Problems in Binding the Protease Prp

The target is the ribosomal processing cysteine protease Prp from Bacillales, possibly a single domain of it.

Target sequence, numbered straight along the chain: MVTVQVTRDTIGQWIRQVSISGHALYDDYGKDIVCAAVSSVSINILNAIETLLDVSLEMEEGEDSIVARVPDMEEPNRAEHVQLLMETLVYSLNAIAKEYPSFVSVRES

Starting nanobody (the binder), also numbered straight along the chain: EVQLVESGGGVVQPGGSLRLSCVASRITVSSNAMAWYRQTPGNQRDWLATIYSFGYERYADSVKGRFTVSRDNAKNTVYLQMNSLRPEDTALYYCRDNVNGYWGQGTLVTVSS

Structure prediction before any mutation:
């Protein structure tokens, strides 16, 4: 199962961190459309944040996990644009989890 | 510098409706994430709703479907439409500029039979 953990700041409710871990195990490696969907959405949106918005995310990678943290930003427009893309990421992962509830789970904390 | 002034609070019966207003100065509400919170005595302020500059709205589960955040850019004002009010909605309601961290002074809502 893929587990997605979304962390928001306590007061402002901004997305500060997304953690993606595990494997869907929907099918064999190379054929697993659920793992492919999660990876494609996650990699492309995280890269878009860094490339299009010129923001260096704080990234940690494990064997079966990635943690992306949003740094503190002084510029209001950039901060809101990062949130647009982070909300898009979470929206997209929730859509996959809705279609494949036994293989992907999204949690808020 | 930034000032947020809430209004529209009052006493209402359960099931009733109120619309809160938050008039801003020194910021443009269409350019900043704006949010509503409430506080009961002895408790922390609870987040209720956010409207982002790009138009996306988020709601706490406790108010989803009953409360609607919106804005009028011409009046530089953010609104909270509160429907189907319950006694547990009794609180001091605050507007916040979630980009700069400024709070308003609050408007009291009392839901009482």
């Amino acid at each position: 199962m893929v587990t997605v953990q979304v962390t928001r700041d306590t007061i402002g409710q901004w997305i500060r961190q997304v953690s993606i871990s595990g494997h869907a195990l929907y099918d064999d490696y190379g054929k697993d459309i659920v793992c492919a969907a999660v990876s494609s959405v996650s990699i492309n949106i995280l890269n878009a944040i860094e490339t299009l918005l010129d923001v260096s995310l704080e990234m940690e990678e494990g064997e079966d996990s990635i943690v992306a943290r949003v740094p503190d930003m002084e510029e209001p427009n950039r901060a809101e644009h990062v949130q647009l893309l982070m909300e898009t990421l979470v929206y997209s992962l929730n859509a996959i989890a809705k279609e494949y509830p036994s293989f992907v789970s999204v949690r808020e904390s | 510098e930034v000032q947020l002034v809430e209004s529209g609070g009052g006493v209402v019966q359960p099931g009733g409706s109120l619309r809160l207003s938050c008039v801003a100065s020194r910021i443009t509400v269409s350019s900043n994430a704006m949010a509503w919170y409430r506080q009961t005595p002895g408790n922390q302020r609870d987040w209720l709703a956010t409207i982002y500059s790009f138009g996306y709205e988020r709601y706490a589960d406790s108010v989803k479907g009953r409360f609607t955040v919106s804005r009028d850019n011409a009046k530089n004002t953010v609104y909270l439409q509160m429907n189907s009010l319950r006694p547990e909605d009794t609180a001091l309601y605050y507007c916040r500029d979630n980009v700069n961290g400024y709070w308003g002074q609050g408007t009291l809502v009392t839901v009482s039979s």

Every structure and every outcome below comes from computation; no experiment has checked any of them.

What happens with glutamate in place of Asn98, in the binder's CDR3?

Result: the mutation is computed to be favorable, and glutamate stays in the parent sequence. Asn98 uses its side chain to hydrogen-bond to the backbone of the target's Gly12, and its own backbone to hydrogen-bond to the target's Trp14. Glu98 keeps both bonds and also packs against Gly12. A likely reason is length: glutamate is polar like asparagine but reaches further. Nearby, the binder's Tyr52 gains contact with the target's Gln83.

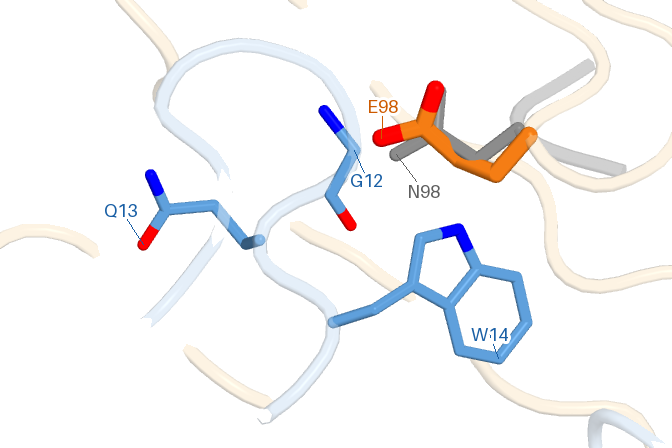
Close-up of glutamate (orange) in place of Asn98 (gray), with the target's Gly12, Gln13 and Trp14 in blue. In every panel, a dashed line is a polar contact in that particular model; a bond that most other predictions lack is treated as absent in the text.

Next, take lysine in place of Tyr56, in CDR2, together with asparagine in place of Glu98. How does the double mutant compare with the parent sequence?

Result: it ranks far worse. In the parent, Tyr56 packs on the target's Glu87, while Glu98 holds Gly12 and Trp14. In the mutant the model cannot settle on a placement for the binder, so neither new side chain has contacts to read. Asn98 is the starting residue, and the starting design does have a modelled interface, so suspicion falls mainly on Lys56. Charge alone does not explain this, since lysine near Glu87 might be expected to attract it.

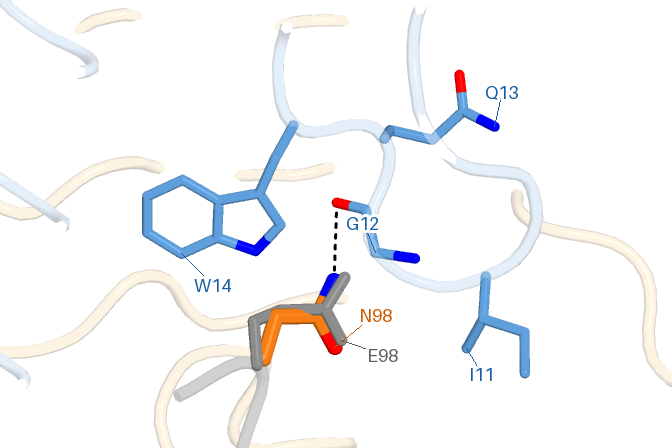
Close-up of asparagine in place of Glu98, with the target's Ile11, Gly12, Gln13 and Trp14.

Phe54 sits at the tip of CDR2. What does threonine in place of Phe54 do?

Result: computed binding goes down by a large margin, and Phe54 stays. The phenylalanine packs across the target's Glu80, Gln83 and Leu84. With threonine, the predicted complex loses its definition. Threonine is much smaller and has no ring, so it probably cannot cover the same surface.

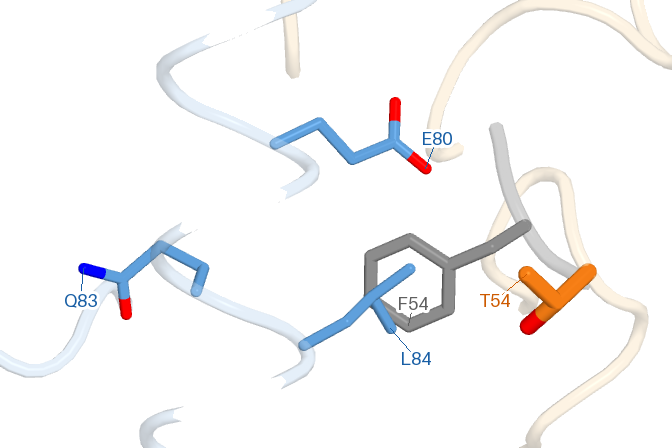
Close-up of threonine in place of Phe54, with the target's Glu80, Gln83 and Leu84.

Is serine an adequate stand-in at position 98? The mutation is serine in place of Glu98, alone.

Result: this mutant is far inferior by the score, so the parent sequence is unchanged. Glu98 bonds to the backbone of Gly12, packs on that glycine, and bonds to Trp14 through its own backbone. No trustworthy arrangement is predicted with Ser98. Serine is polar but shorter than either glutamate or asparagine, and may fall short of Gly12.

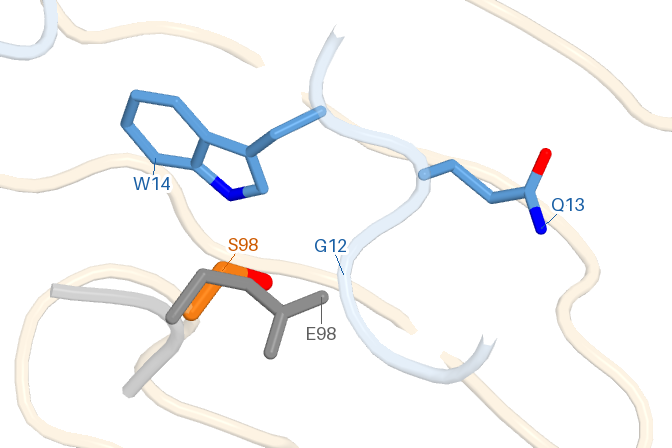
Close-up of serine in place of Glu98, with the target's Gly12, Gln13 and Trp14.

Consider serine in place of Tyr52, in CDR2, combined with serine in place of Glu98. What does the pair do?

Result: the pair is predicted to weaken binding greatly, and neither mutation is kept. Tyr52 packs on the target's Trp14 and Gln83 and hydrogen-bonds to Gln83; Glu98 makes the contacts already described. Once again the model finds no dependable pose. Since Ser98 alone fares just as badly in kind, this mutant says little about Ser52.

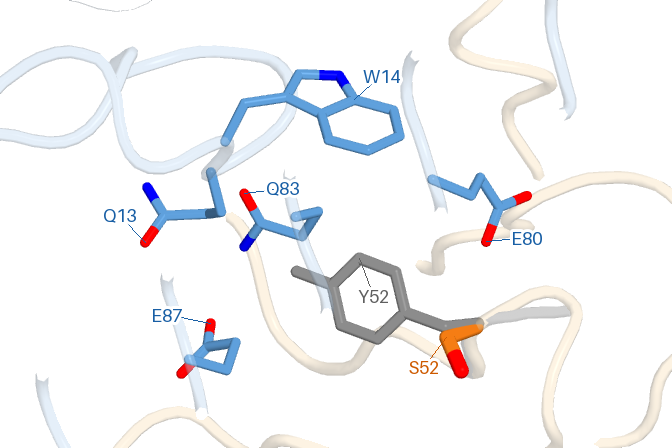
Close-up of serine in place of Tyr52, the variant laid onto the earlier design's pose, with the target's Gln13, Trp14, Glu80, Gln83 and Glu87.

Now isoleucine replaces Glu57, in CDR2, and asparagine replaces Glu98. Where does this mutant land?

Result: level with the parent sequence, which therefore stays as it is. Residue 57 has no steady contact with the target before or after. Asn98 keeps both hydrogen bonds, to Gly12 and Trp14, but loses the packing on Gly12, and Tyr52 loses its contacts with Gln83. Those losses alone might suggest a lower rank, and the contacts do not show what offsets them. Asparagine at 98 at least appears tolerable.

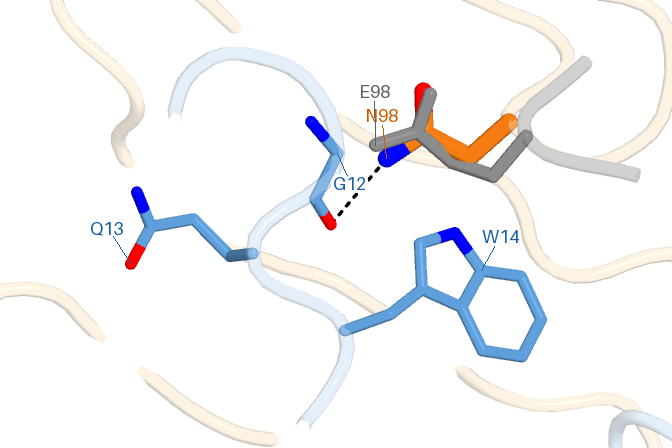
Close-up of asparagine in place of Glu98, with the target's Gly12, Gln13 and Trp14.

Two neighbors in CDR2 change at once: histidine in place of Tyr52, and glycine in place of Ser53. Which way does the ranking move?

Result: the mutant ranks worse, and both parent residues stay. Tyr52's packing on Trp14 and Gln83 disappears, and His52 only grazes the target's Glu80 and Glu87. Ser53 bonds to Glu80 through both backbone and side chain; Gly53, having no side chain, keeps only the backbone bond. Either loss could contribute, and the two are not separated here.

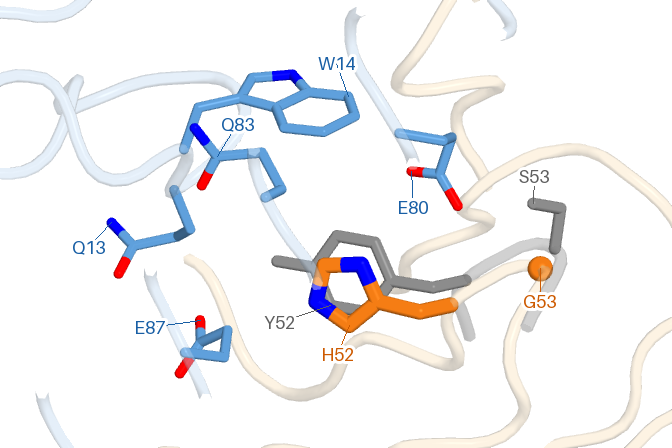
Close-up of histidine in place of Tyr52 and glycine in place of Ser53, with the target's Gln13, Trp14, Glu80, Gln83 and Glu87.

What if tryptophan stands in place of Tyr52?

Result: the score barely distinguishes it from the parent sequence, and Tyr52 is retained. Trp52 still packs on Trp14 and Gln83 and adds packing on Gln13, but the hydrogen bond to Gln83 is gone. A plausible reading is that the larger aromatic surface makes up for the missing bond.

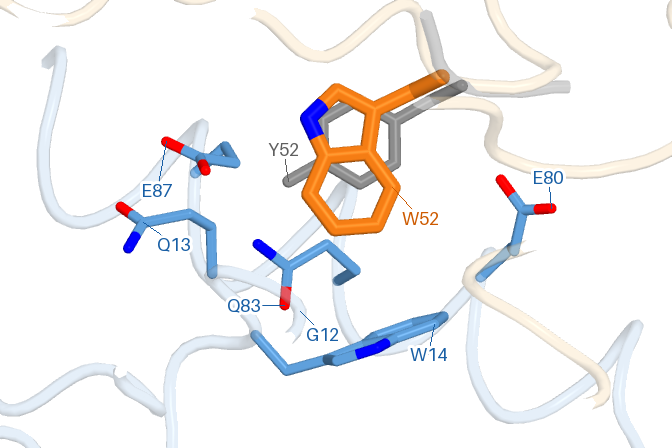
Close-up of tryptophan in place of Tyr52, with the target's Gly12, Gln13, Trp14, Glu80, Gln83 and Glu87.

Leucine in place of Ala33, in CDR1, is paired with arginine in place of Tyr52. Does the target's acidic surface welcome the new charge?

Result: taken together, the mutations are computed to be strongly unfavorable, and the parent sequence stands. Arg52 does form a salt bridge with Glu80 and packs on Leu84, but the packing on Trp14 and Gln83 is lost. Leu33 has only slight contact with Trp14, where Ala33 packs on it and bonds to Glu80 through its backbone. Ser53 also loses its bonds to Glu80. The one salt bridge seemingly does not repay these losses, though blame cannot be divided between the two mutations.

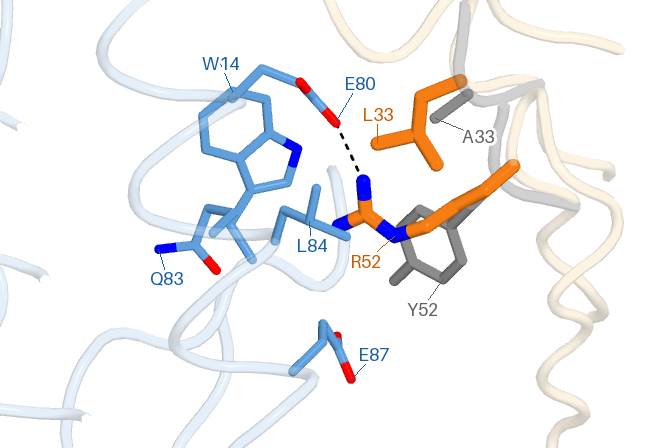
Close-up of arginine in place of Tyr52 and leucine in place of Ala33, the old binder laid onto the new pose, with the target's Trp14, Glu80, Gln83, Leu84 and Glu87.

Can a flexible, greasy chain do the work of a ring? The mutation is methionine in place of Phe54.

Result: computed binding goes down sharply, so Phe54 remains. It packs on Glu80, Gln83 and Leu84, whereas the model has no firm position for Met54. Methionine is nonpolar and fairly long, so greasiness alone seems insufficient; the flat, rigid ring may be what matters.

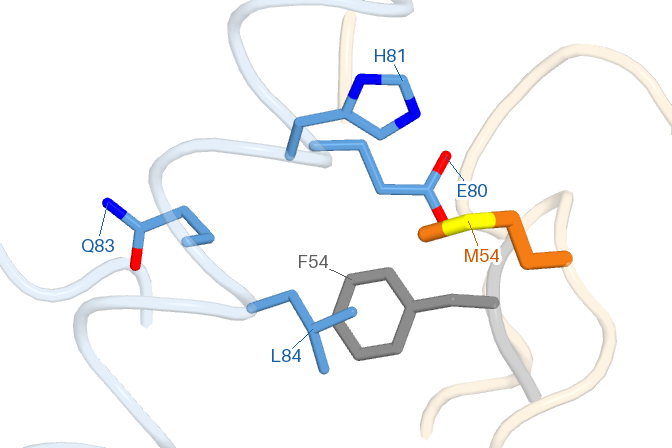
Close-up of methionine in place of Phe54, with the target's Glu80, His81, Gln83 and Leu84.

Next come tryptophan in place of Phe54 and threonine in place of Arg58, both in CDR2. How does this mutant rank?

Result: far below the parent sequence, which is kept. Phe54 has the packing just described. Arg58 packs on the target's Arg8 despite the like charges. The mutant yields no reliable pose, so the contacts cannot say whether Trp54, Thr58 or the combination is at fault.

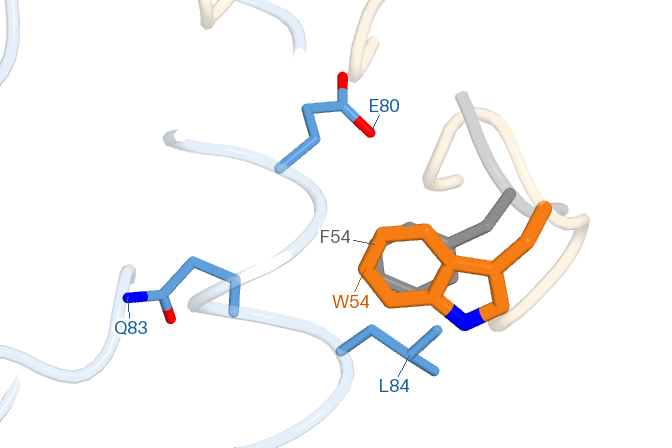
Close-up of tryptophan in place of Phe54, with the target's Glu80, Gln83 and Leu84.

Position 98 again: what does leucine in place of Glu98 do?

Result: the mutation is predicted to weaken binding by a wide margin, and Glu98 stays. Leu98 packs on Trp14, but both of Glu98's hydrogen bonds, to Gly12 and Trp14, are absent. Leucine's side chain is nonpolar and cannot replace the bond to the backbone of Gly12, which probably costs more than the new packing returns.

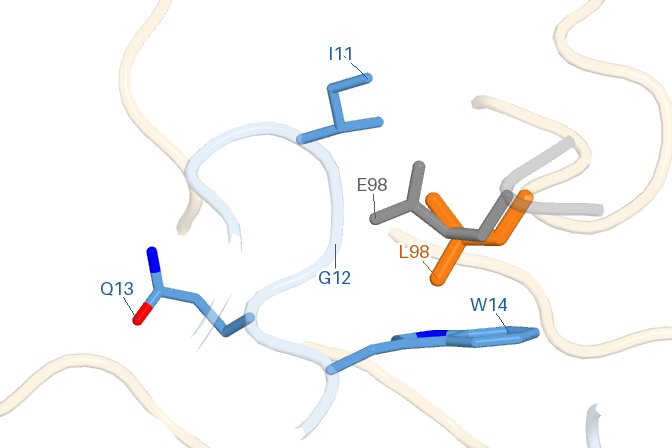
Close-up of leucine in place of Glu98, with the target's Ile11, Gly12, Gln13 and Trp14.

Tyr56 is now changed on its own, to histidine. What follows?

Result: the mutant is inferior by the score, though not among the steepest drops, and Tyr56 is kept. The tyrosine packs on Glu87; His56 hardly meets it. Histidine's smaller ring probably covers less of that residue.

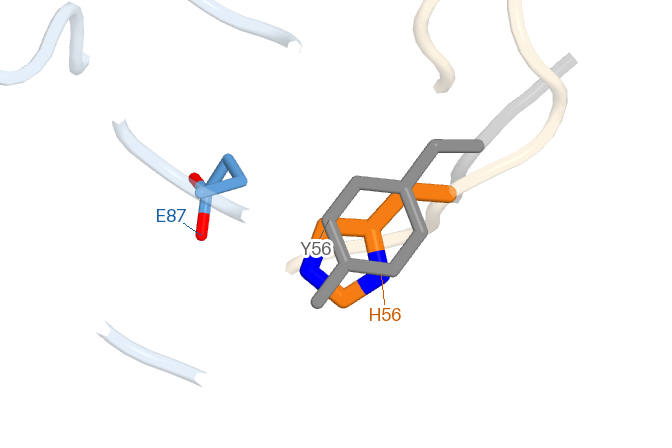
Close-up of histidine in place of Tyr56, with the target's Glu87.

Glycine in place of Ser31, in CDR1, accompanies alanine in place of Tyr52. What becomes of the interface?

Result: it ranks far worse, and the parent sequence carries on. Ser31 makes only slight contact with Glu80, while Tyr52 packs on Trp14 and Gln83 and bonds to Gln83. The mutant has no well-defined pose. Alanine lacks the ring that packs there, so Ala52 is the likelier culprit, but the pair is not separated.

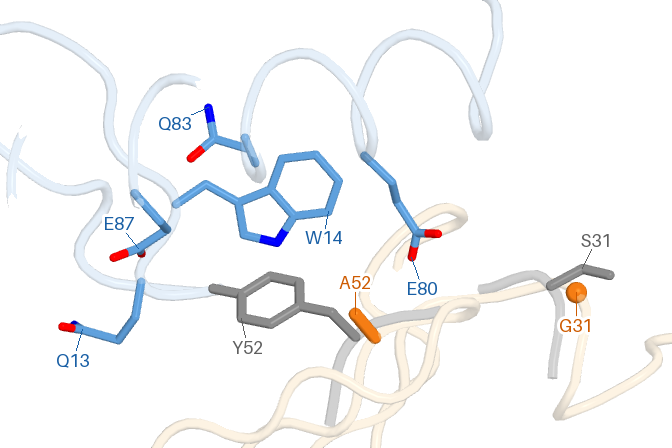
Close-up of alanine in place of Tyr52 and glycine in place of Ser31, with the target's Gln13, Trp14, Glu80, Gln83 and Glu87.

Tryptophan in place of Phe54 returns, this time with serine in place of Ala33. Does the new partner change the answer?

Result: this mutant is superior by the score, and both mutations enter the parent sequence. Ser33 keeps alanine's packing on Trp14 and backbone bond to Glu80, and its side chain adds another bond to Glu80. Trp54 packs on Gln83 and Leu84. Tyr52 exchanges its contacts with Gln83 for a hydrogen bond to Glu87, and Ser53 loses its backbone bond to Glu80. The added polar group at 33 may help, but the gain belongs to the pair.

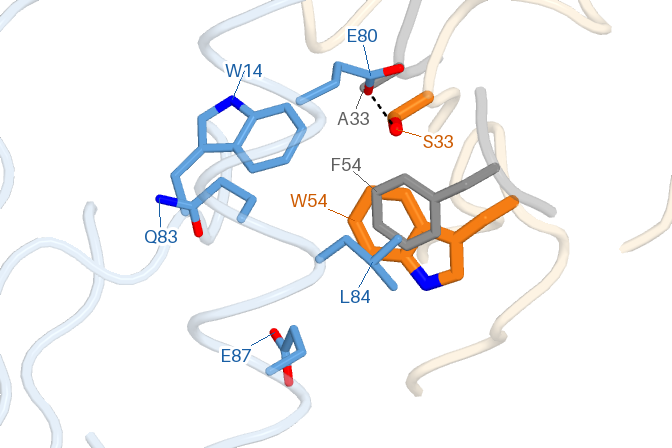
Close-up of tryptophan in place of Phe54 and serine in place of Ala33, with the target's Trp14, Glu80, Gln83, Leu84 and Glu87.

Finally for CDR1 and CDR3 together: aspartate in place of Ser31 and threonine in place of Val99. What is their combined effect?

Result: the two are predicted to strengthen binding, and both are carried into the parent sequence. Thr99 keeps valine's packing on the target's Pro76 and Glu80 and adds a hydrogen bond to Glu80. Asp31 has no steady contact. Threonine is close to valine in size but carries a hydroxyl, which probably accounts for the new bond; what Asp31 contributes is unclear.

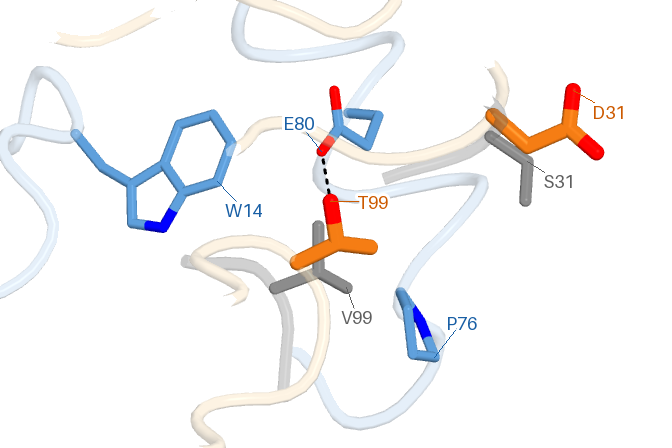
Close-up of threonine in place of Val99 and aspartate in place of Ser31, with the target's Trp14, Pro76 and Glu80.

This last mutant is the best design overall, and it ranks far better than the starting nanobody. It carries Asp31, Ser33, Trp54, Glu98 and Thr99.

Final nanobody sequence: EVQLVESGGGVVQPGGSLRLSCVASRITVSDNSMAWYRQTPGNQRDWLATIYSWGYERYADSVKGRFTVSRDNAKNTVYLQMNSLRPEDTALYYCRDETNGYWGQGTLVTVSS

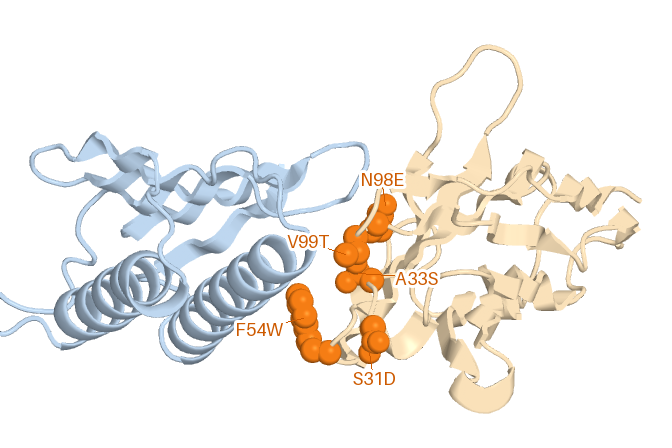
The whole final complex, with the target in pale blue, the binder in pale orange, and the side chains that differ from the start as orange spheres.

What, then, does this target want from a binder? The predictions favor a broad aromatic at position 54, lying over Gln83 and Leu84. Threonine and methionine fail there; tryptophan succeeds beside Ser33 but not beside Thr58, so its surroundings may matter. Position 52 favors tyrosine or tryptophan against Trp14. Serine, histidine, arginine and alanine all rank lower there, though always alongside a second mutation. At position 56, tyrosine on Glu87 is preferred to histidine and, probably, to lysine.

Position 98 wants a polar side chain long enough to reach Gly12. Glutamate does best, asparagine is tolerable, and serine and leucine are poor. The final model shows Glu98 packing on Gly12 and Trp14 without listing its earlier hydrogen bonds, so the packing may matter too.

Around Glu80, small residues with a hydroxyl look useful: Ser33, Ser53 and Thr99 all bond to it in the final model. The gains at 33 and 99 came in pairs, so their separate shares remain unknown. Arg58, and the framework residues Tyr37 and Trp47, also touch the target, but the framework pair is never varied and Arg58 is changed only in company. The predictions advise against trading aromatic cover for a lone charge, shrinking the large CDR2 side chains, or putting a greasy residue at 98.